# Side-chain changes in a minibinder for an addiction module antidote protein

The target, an addiction module antidote protein from Pseudomonadota, posed a problem of mixed chemistry. Its helices presented nonpolar side chains among acidic residues and glycine-containing loops, so a 66-residue minibinder had to bury a greasy surface while accommodating nearby charges and backbone groups. All structures and effects described here came from computational prediction, not from measurement.

Target sequence: MSEQHSPFDSAGLDSLDAIADCLADAFEDGDGAVVGAALKAVSQAPGLGALAAAVGVPREQLGAALASGEFDLDLTLEIMKVVDLHMSGGRSGD

Starting binder: MRRLSREARAALLFIVIYVIAKKLKRLLRSPDPDEGSEEARRIAELLRRMSPRQRRRILRFLEKNA

Co-folded model of the target and the binder:
């Protein structure tokens, strides 16, 4: 029984579902400090590897970008490609 | 990767919102907006494909964090 409902708890982010919920909660308010803390928590999360694999980039690269809030062009394009595939309505993609 | 499409997509969408907002903020503040960079074109293309709700989230984030 714990009161851990803060986006700052990296240890609880051990699945993509947990990571997605954390980010959704942070963005619902839209406060940059909250969003930044959530991204930093994701950068240290046990589930980070799964997220990096979904993008197709090294875990270290994604983690560093999340922790700093600075995404270089290469990483930005990789993320946008993955999102674009799913947004283009391709229901038979894989 | 095998079971990542839904949760991964959701997380990546939020990351994209953050990334696009920061990149737009930098582009709008840059004294060289005529650099029609590939990055700017890719971001514009993605914005056109995003839903109005997603675009509004980007704008809201920009406004709140200006």
């Amino acid at each position: 029984m714990s009161e851990q409902h803060s986006p700052f708890d990296s240890a609880g982010l051990d699945s993509l579902d947990a990571i997605a919920d954390c980010l959704a909660d942070a963005f619902e308010d839209g406060d940059g400090a909250v969003v930044g803390a959530a991204l930093k928590a994701v950068s240290q999360a046990p589930g980070l590897g799964a997220l990096a694999a979904a993008v197709g980039v090294p875990r270290e690269q994604l983690g560093a970008a999340l922790a700093s809030g600075e995404f270089d062009l290469d990483l930005t394009l990789e993320i946008m490609k993955v999102v674009d595939l799913h947004m283009s309505g391709g229901r038979s993609g894989d | 990767m095998r079971r990542l499409s839904r949760e991964a997509r959701a997380a990546l969408l939020f990351i994209v919102i953050y990334v696009i907002a920061k990149k737009l903020k930098r582009l709008l503040r840059s004294p060289d907006p005529d650099e029609g960079s590939e990055e700017a074109r890719r971001i514009a293309e993605l914005l056109r494909r995003m839903s109005p709700r997603q675009r509004r989230r980007i704008l809201r984030f920009l406004e709140k964090n200006a």

The starting binder laid helix 1 across the target, with helices 2 and 3 touching the flanks. Each candidate was built from, and compared with, the working design, meaning the best one up to that point. All mutations were in the binder.

## L12->E and V19->G

L12->E with V19->G had a strongly negative predicted effect, and no reliable pose emerged. Binder L12 had rested against target L51, V55 and I79, and binder V19 against target F71 and T76. Glutamate probably put a charge on a greasy patch, while glycine removed a side chain and may have loosened helix 1.

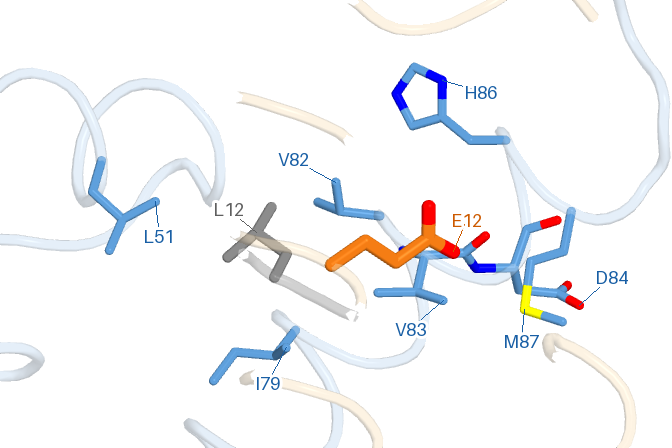
L12->E near target L51, I79 and V83, with the variant laid onto the earlier pose (old side chain gray, new one orange, target residues blue). Throughout, dashed lines are the polar contacts of just the one model drawn; the text follows the consensus of the predictions, so the two can differ.

## A10->L, A11->E and F14->P

A10->L, A11->E and F14->P were together disfavored by the calculation, which could not place the binder confidently. Both alanines had faced target A20, and binder F14 had covered target L23, A24 and F27. A helix-breaking proline and a crowded glutamate were both plausible causes.

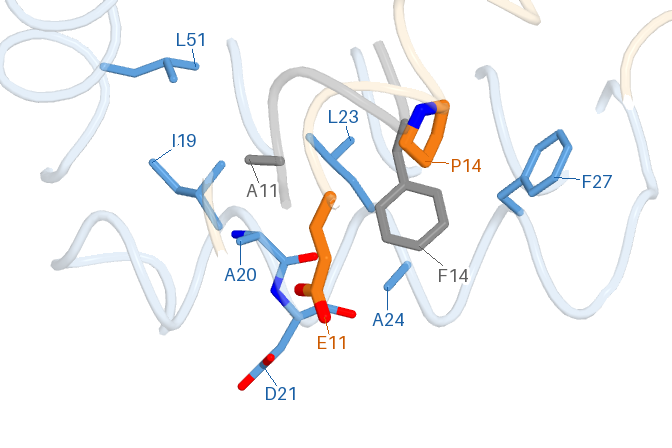
F14->P and A11->E near target A20, L23, A24 and F27.

## R9->K and I43->L

R9->K with I43->L left predicted binding about the same. Lysine kept the arginine's charge and its contact with target H86, while leucine gave up only a glancing touch on target M80.

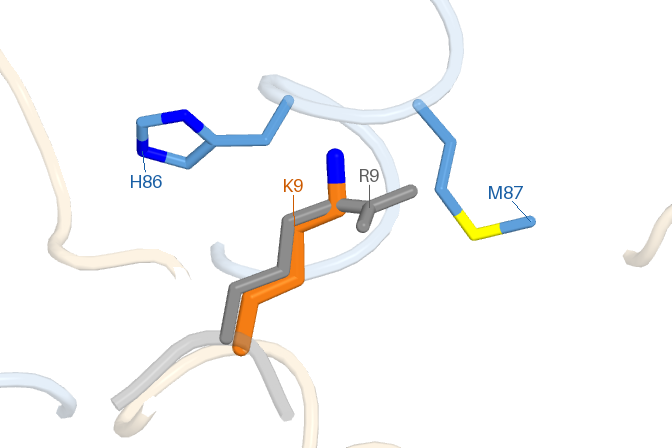
R9->K beside target H86 and M87.

## L12->F and L13->F

L12->F and L13->F made little difference to the prediction. Binder F12 kept the leucine's partners and reached target L62, while position 13 shifted from target V83 to M87. The patch apparently had room for rings without rewarding them.

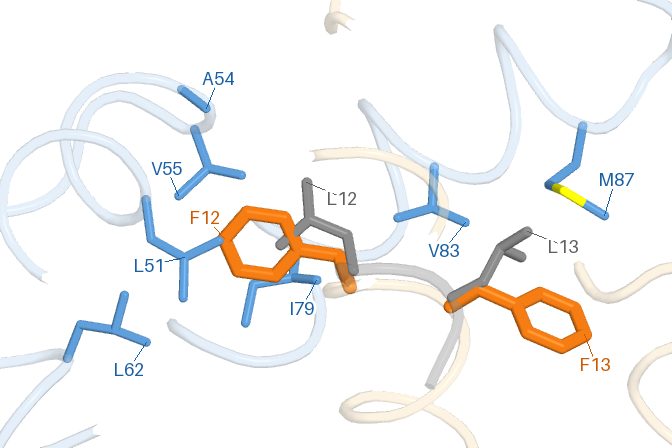
L12->F and L13->F among target L51, V55, L62, I79, V83 and M87.

## E7->A, F14->Y and L46->I

E7->A, F14->Y and L46->I were predicted to boost binding, and this candidate became the working design. Alanine still touched target L16 and D17 but no longer held a negative charge near that aspartate. Tyrosine kept the phenylalanine's partners. Binder I46 reached target T76 and L77 as well as M80, and binder R42 gained a salt bridge to target D74. Less repulsion and a snugger helix 2 may both have contributed.

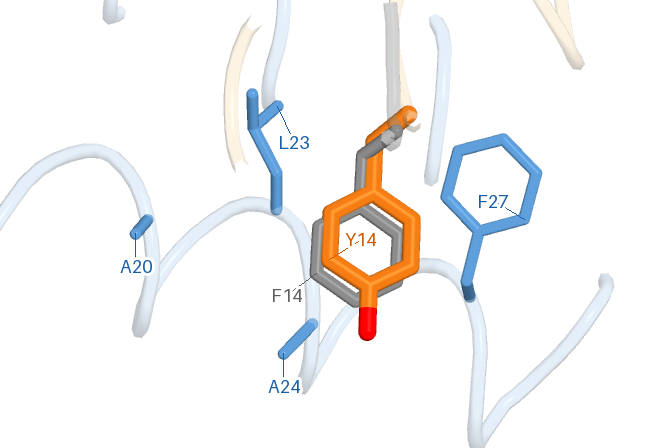
F14->Y against target A20, L23, A24 and F27.

## I20->V and K23->Q

The predicted effect of I20->V with K23->Q was neutral. Valine lost a faint contact with target T76. Glutamine stayed against target L73 but dropped the lysine's hydrogen bond to the backbone of target F71, suggesting that this bond was dispensable.

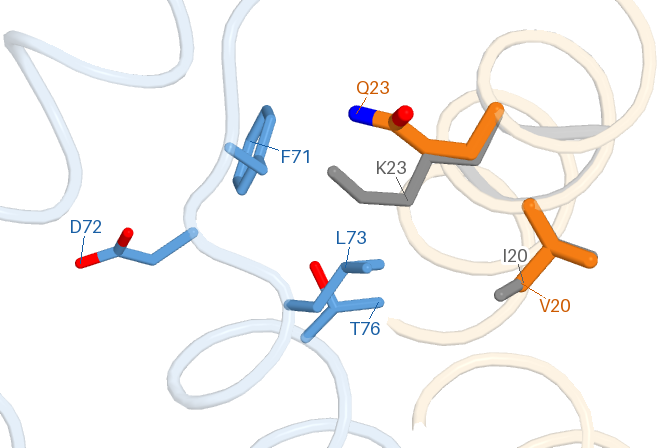
K23->Q and I20->V near target F71, L73 and T76.

## R2->P and Y14->F

R2->P with Y14->F was neither favored nor disfavored. Binder R2, in a loop, had only grazed target V82. Either ring at position 14 covered target L23, A24 and F27, so the tyrosine hydroxyl probably had little part in the earlier gain.

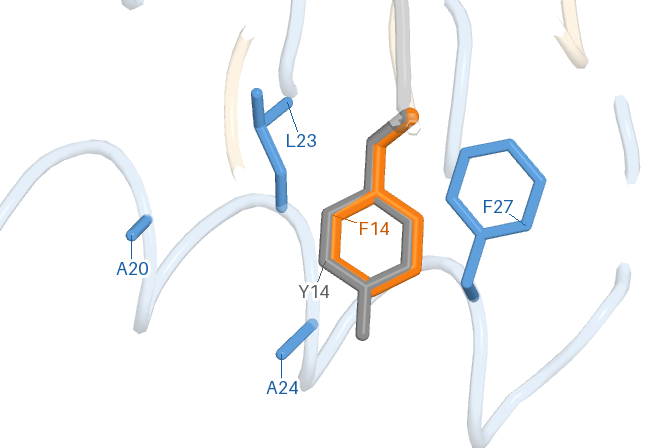
Y14->F against target L23, A24 and F27.

## V19->A, K23->Q and R42->Q

V19->A, K23->Q and R42->Q left the prediction essentially unchanged. Alanine still met target F71 and T76, and binder Q23 kept the backbone hydrogen bond this time. Binder Q42 lost the salt bridge to target D74, perhaps offset by new contacts from binder Y18 to target G69 and F71.

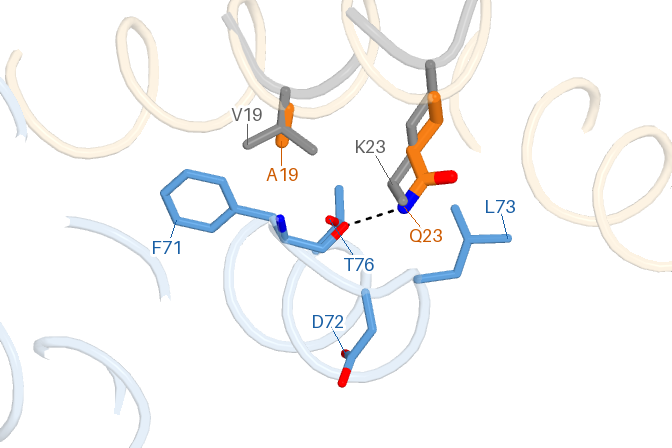
K23->Q and V19->A near target F71, L73 and T76.

## M1->S and K23->Q

M1->S with K23->Q was favored by the calculation, and both were carried forward. Neither residue at position 1 held the target steadily, and glutamine only brushed target F71 and L73, where lysine had made firmer contact. The contacts did not explain the gain, and earlier candidates containing K23->Q had been neutral.

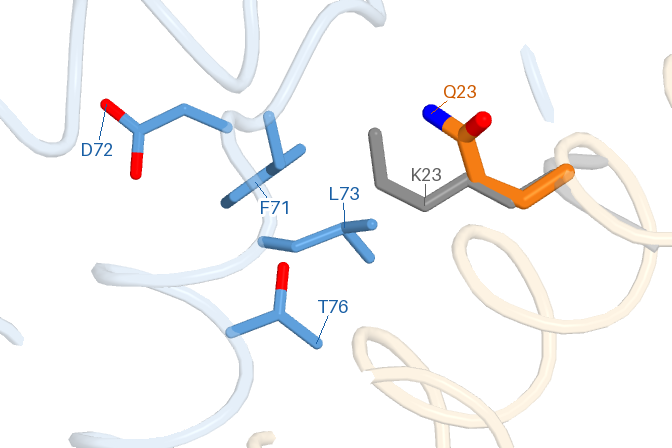
K23->Q beside target F71 and L73.

## Q23->R and R49->E

Q23->R with R49->E was predicted to diminish binding. Binder R23 restored the hydrogen bond to the backbone of target F71. However, binder R49 had lain along target M80 and K81 and formed a salt bridge with D84, whereas glutamate lost those contacts and set like charges together. That reversal was the likelier cause.

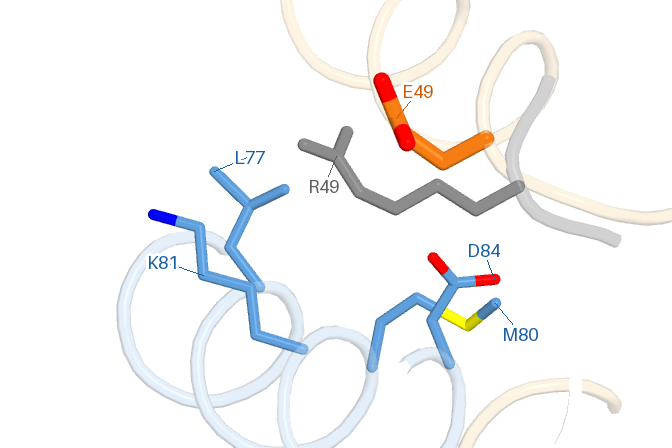
R49->E near target M80, K81 and D84.

## L12->F and Y18->F

L12->F and Y18->F had no appreciable predicted effect. Binder F12 again reached target L62, though it lost V83. Binder F18 kept target V35 and L39 and added F27 and G69, suggesting that the ring mattered more than the hydroxyl.

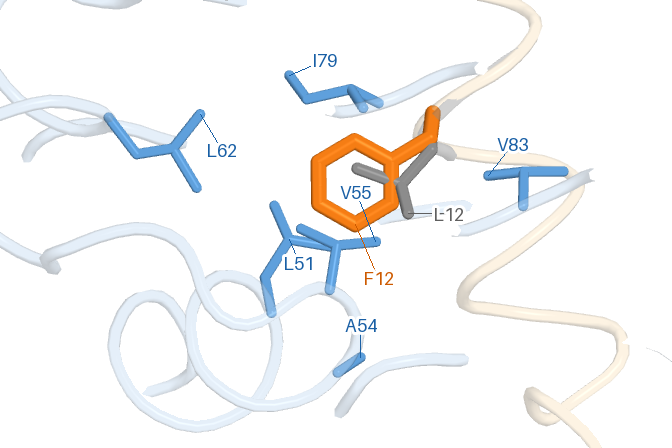
L12->F among target L51, V55, L62, I79 and V83.

## L4->D, I15->Y and Y18->H

For L4->D, I15->Y and Y18->H, the predicted effect was negative. Binder L4 had touched target A54, V82, V83 and H86, but aspartate moved to target L16, near the like charge of D17. Binder Y15 lost target F71 while reaching L39, A65 and I79, and binder H18 brought a more polar ring to target V35 and L39. Any of these could have hurt.

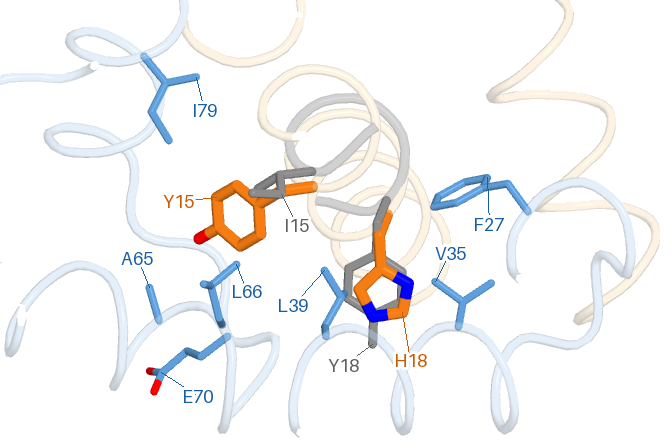
I15->Y and Y18->H near target F27, V35, L39, L66 and I79.

## R26->Q and R49->E

R26->Q with R49->E was disfavored by the calculation. The salt bridges from binder R26 to target E70 and from binder R49 to target D84 both vanished, and the glutamate turned toward target H86. Both candidates carrying E49 had now fared worse, implicating it without isolating it.

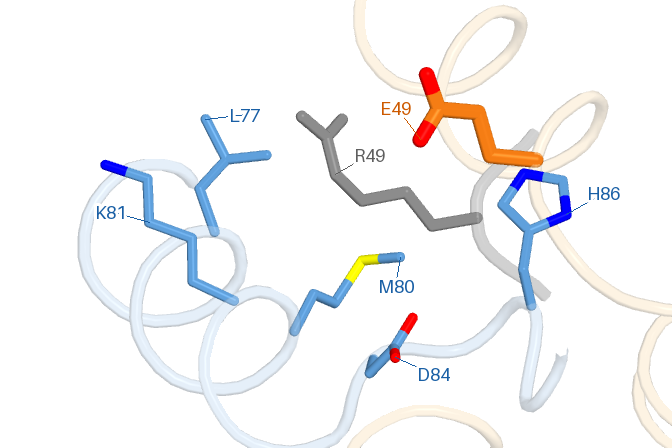
R49->E near target M80, K81, D84 and H86.

## I43->L, M50->F and F61->L

I43->L, M50->F and F61->L were predicted to diminish binding sharply. Positions 43 and 50 lost target L73 and M80, respectively. In helix 3, binder F61 had spanned target F27, G32 and V35, but leucine reached only F27. A broad ring probably suited the flat surface at that glycine, although both flanks had changed at once.

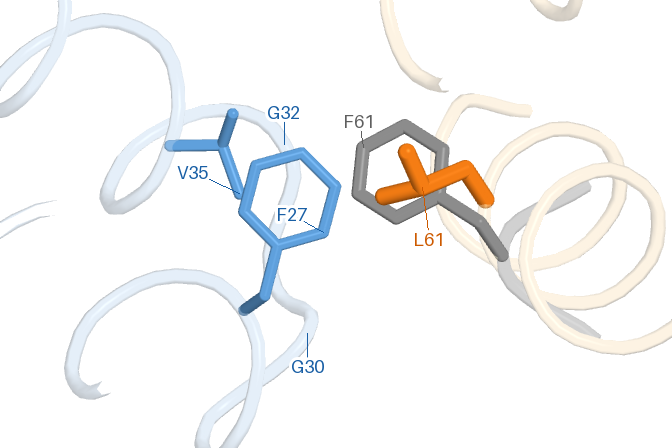
F61->L beside target F27, G30, G32 and V35.

## V19->A and E45->R

V19->A with E45->R left predicted binding level. Alanine retained target F71 and T76, and binder Y18 again gained target G69 and F71. The arginine lost the glutamate's contact with target L77, so opposing effects may have cancelled.

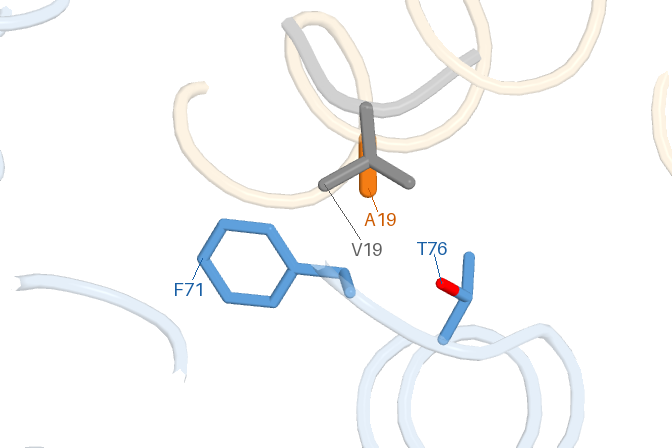
V19->A against target F71 and T76.

## Y14->W and N65->R

Y14->W with N65->R was strongly disfavored. Tryptophan kept the tyrosine's partners, but arginine lost the hydrogen bonds from binder N65 to the backbone of target G30 and G32, and binder F61 slipped off G32. A short amide probably fitted this turn better, though strain from the larger ring could not be excluded.

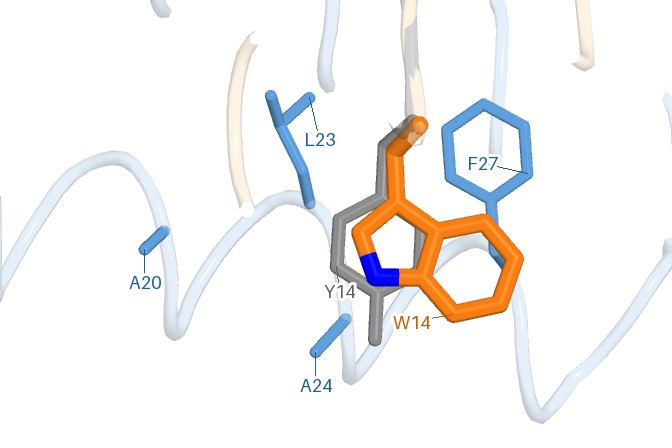
Y14->W against target L23, A24 and F27.

## V19->A and G36->F

The predicted effect of V19->A with G36->F was positive, and the pair entered the working design. Alanine kept target F71 and T76, while binder Y18 gained target G69 and F71, and binder I20 gained target T76. Position 36 made no steady target contact before or after, but replacing glycine may have stiffened helix 2. Earlier candidates with V19->A had been neutral, so it could not take the credit alone.

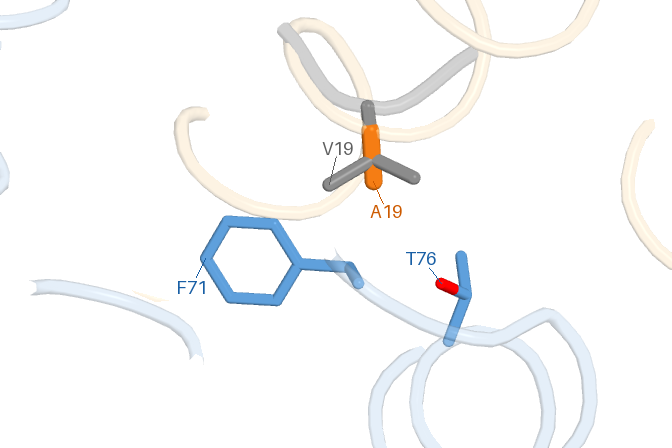
V19->A beside target F71 and T76.

## E38->D and R42->Q

E38->D with R42->Q was predicted to diminish binding. Position 38 stayed clear of the target, while glutamine kept target L73 but lost the salt bridge to D74. Because an earlier candidate had tolerated R42->Q, the bridge's value may have depended on context, or aspartate may have weakened helix 2.

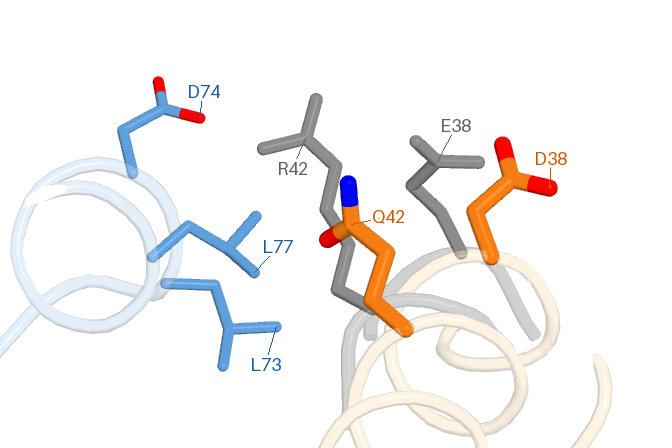
R42->Q and E38->D near target L73, D74 and L77.

## The resulting design

The best design carried M1->S, E7->A, F14->Y, V19->A, K23->Q, G36->F and L46->I. The calculation favored it strongly over the start and modelled its interface with confidence.

Final binder: SRRLSRAARAALLYIVIYAIAKQLKRLLRSPDPDEFSEEARRIAEILRRMSPRQRRRILRFLEKNA

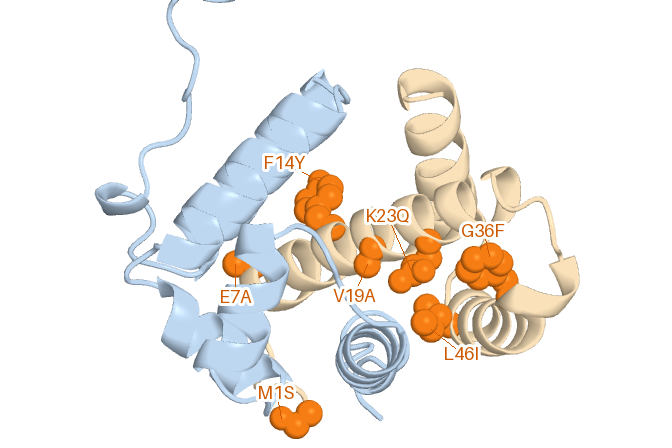
The whole final complex, with the target pale blue, the binder pale orange and side chains that differ from the start as orange spheres.

## What this target wants from a binder

The predictions favored a nonpolar face on binder helix 1: leucine or phenylalanine at 12 for target L51, V55 and I79, phenylalanine or tyrosine at 14 and 18 for the surface from target L23 to L39, isoleucine at 15, and alanine or valine at 19 against target F71 and T76.

On the flanks, the favored designs had binder I46 against target T76, L77 and M80, binder F61 over target G32, and binder N65 bonding to the backbone there. They kept binder K22, R42 and R49 near target E70, D74 and D84, respectively, and an uncharged position 7 beside target D17.

The calculation disfavored candidates that put acids near target D17 or D84, charge on the nonpolar face, or proline or glycine within helix 1, as well as those that replaced binder F61 or N65. Since mutations always came in groups, these preferences remained inferences.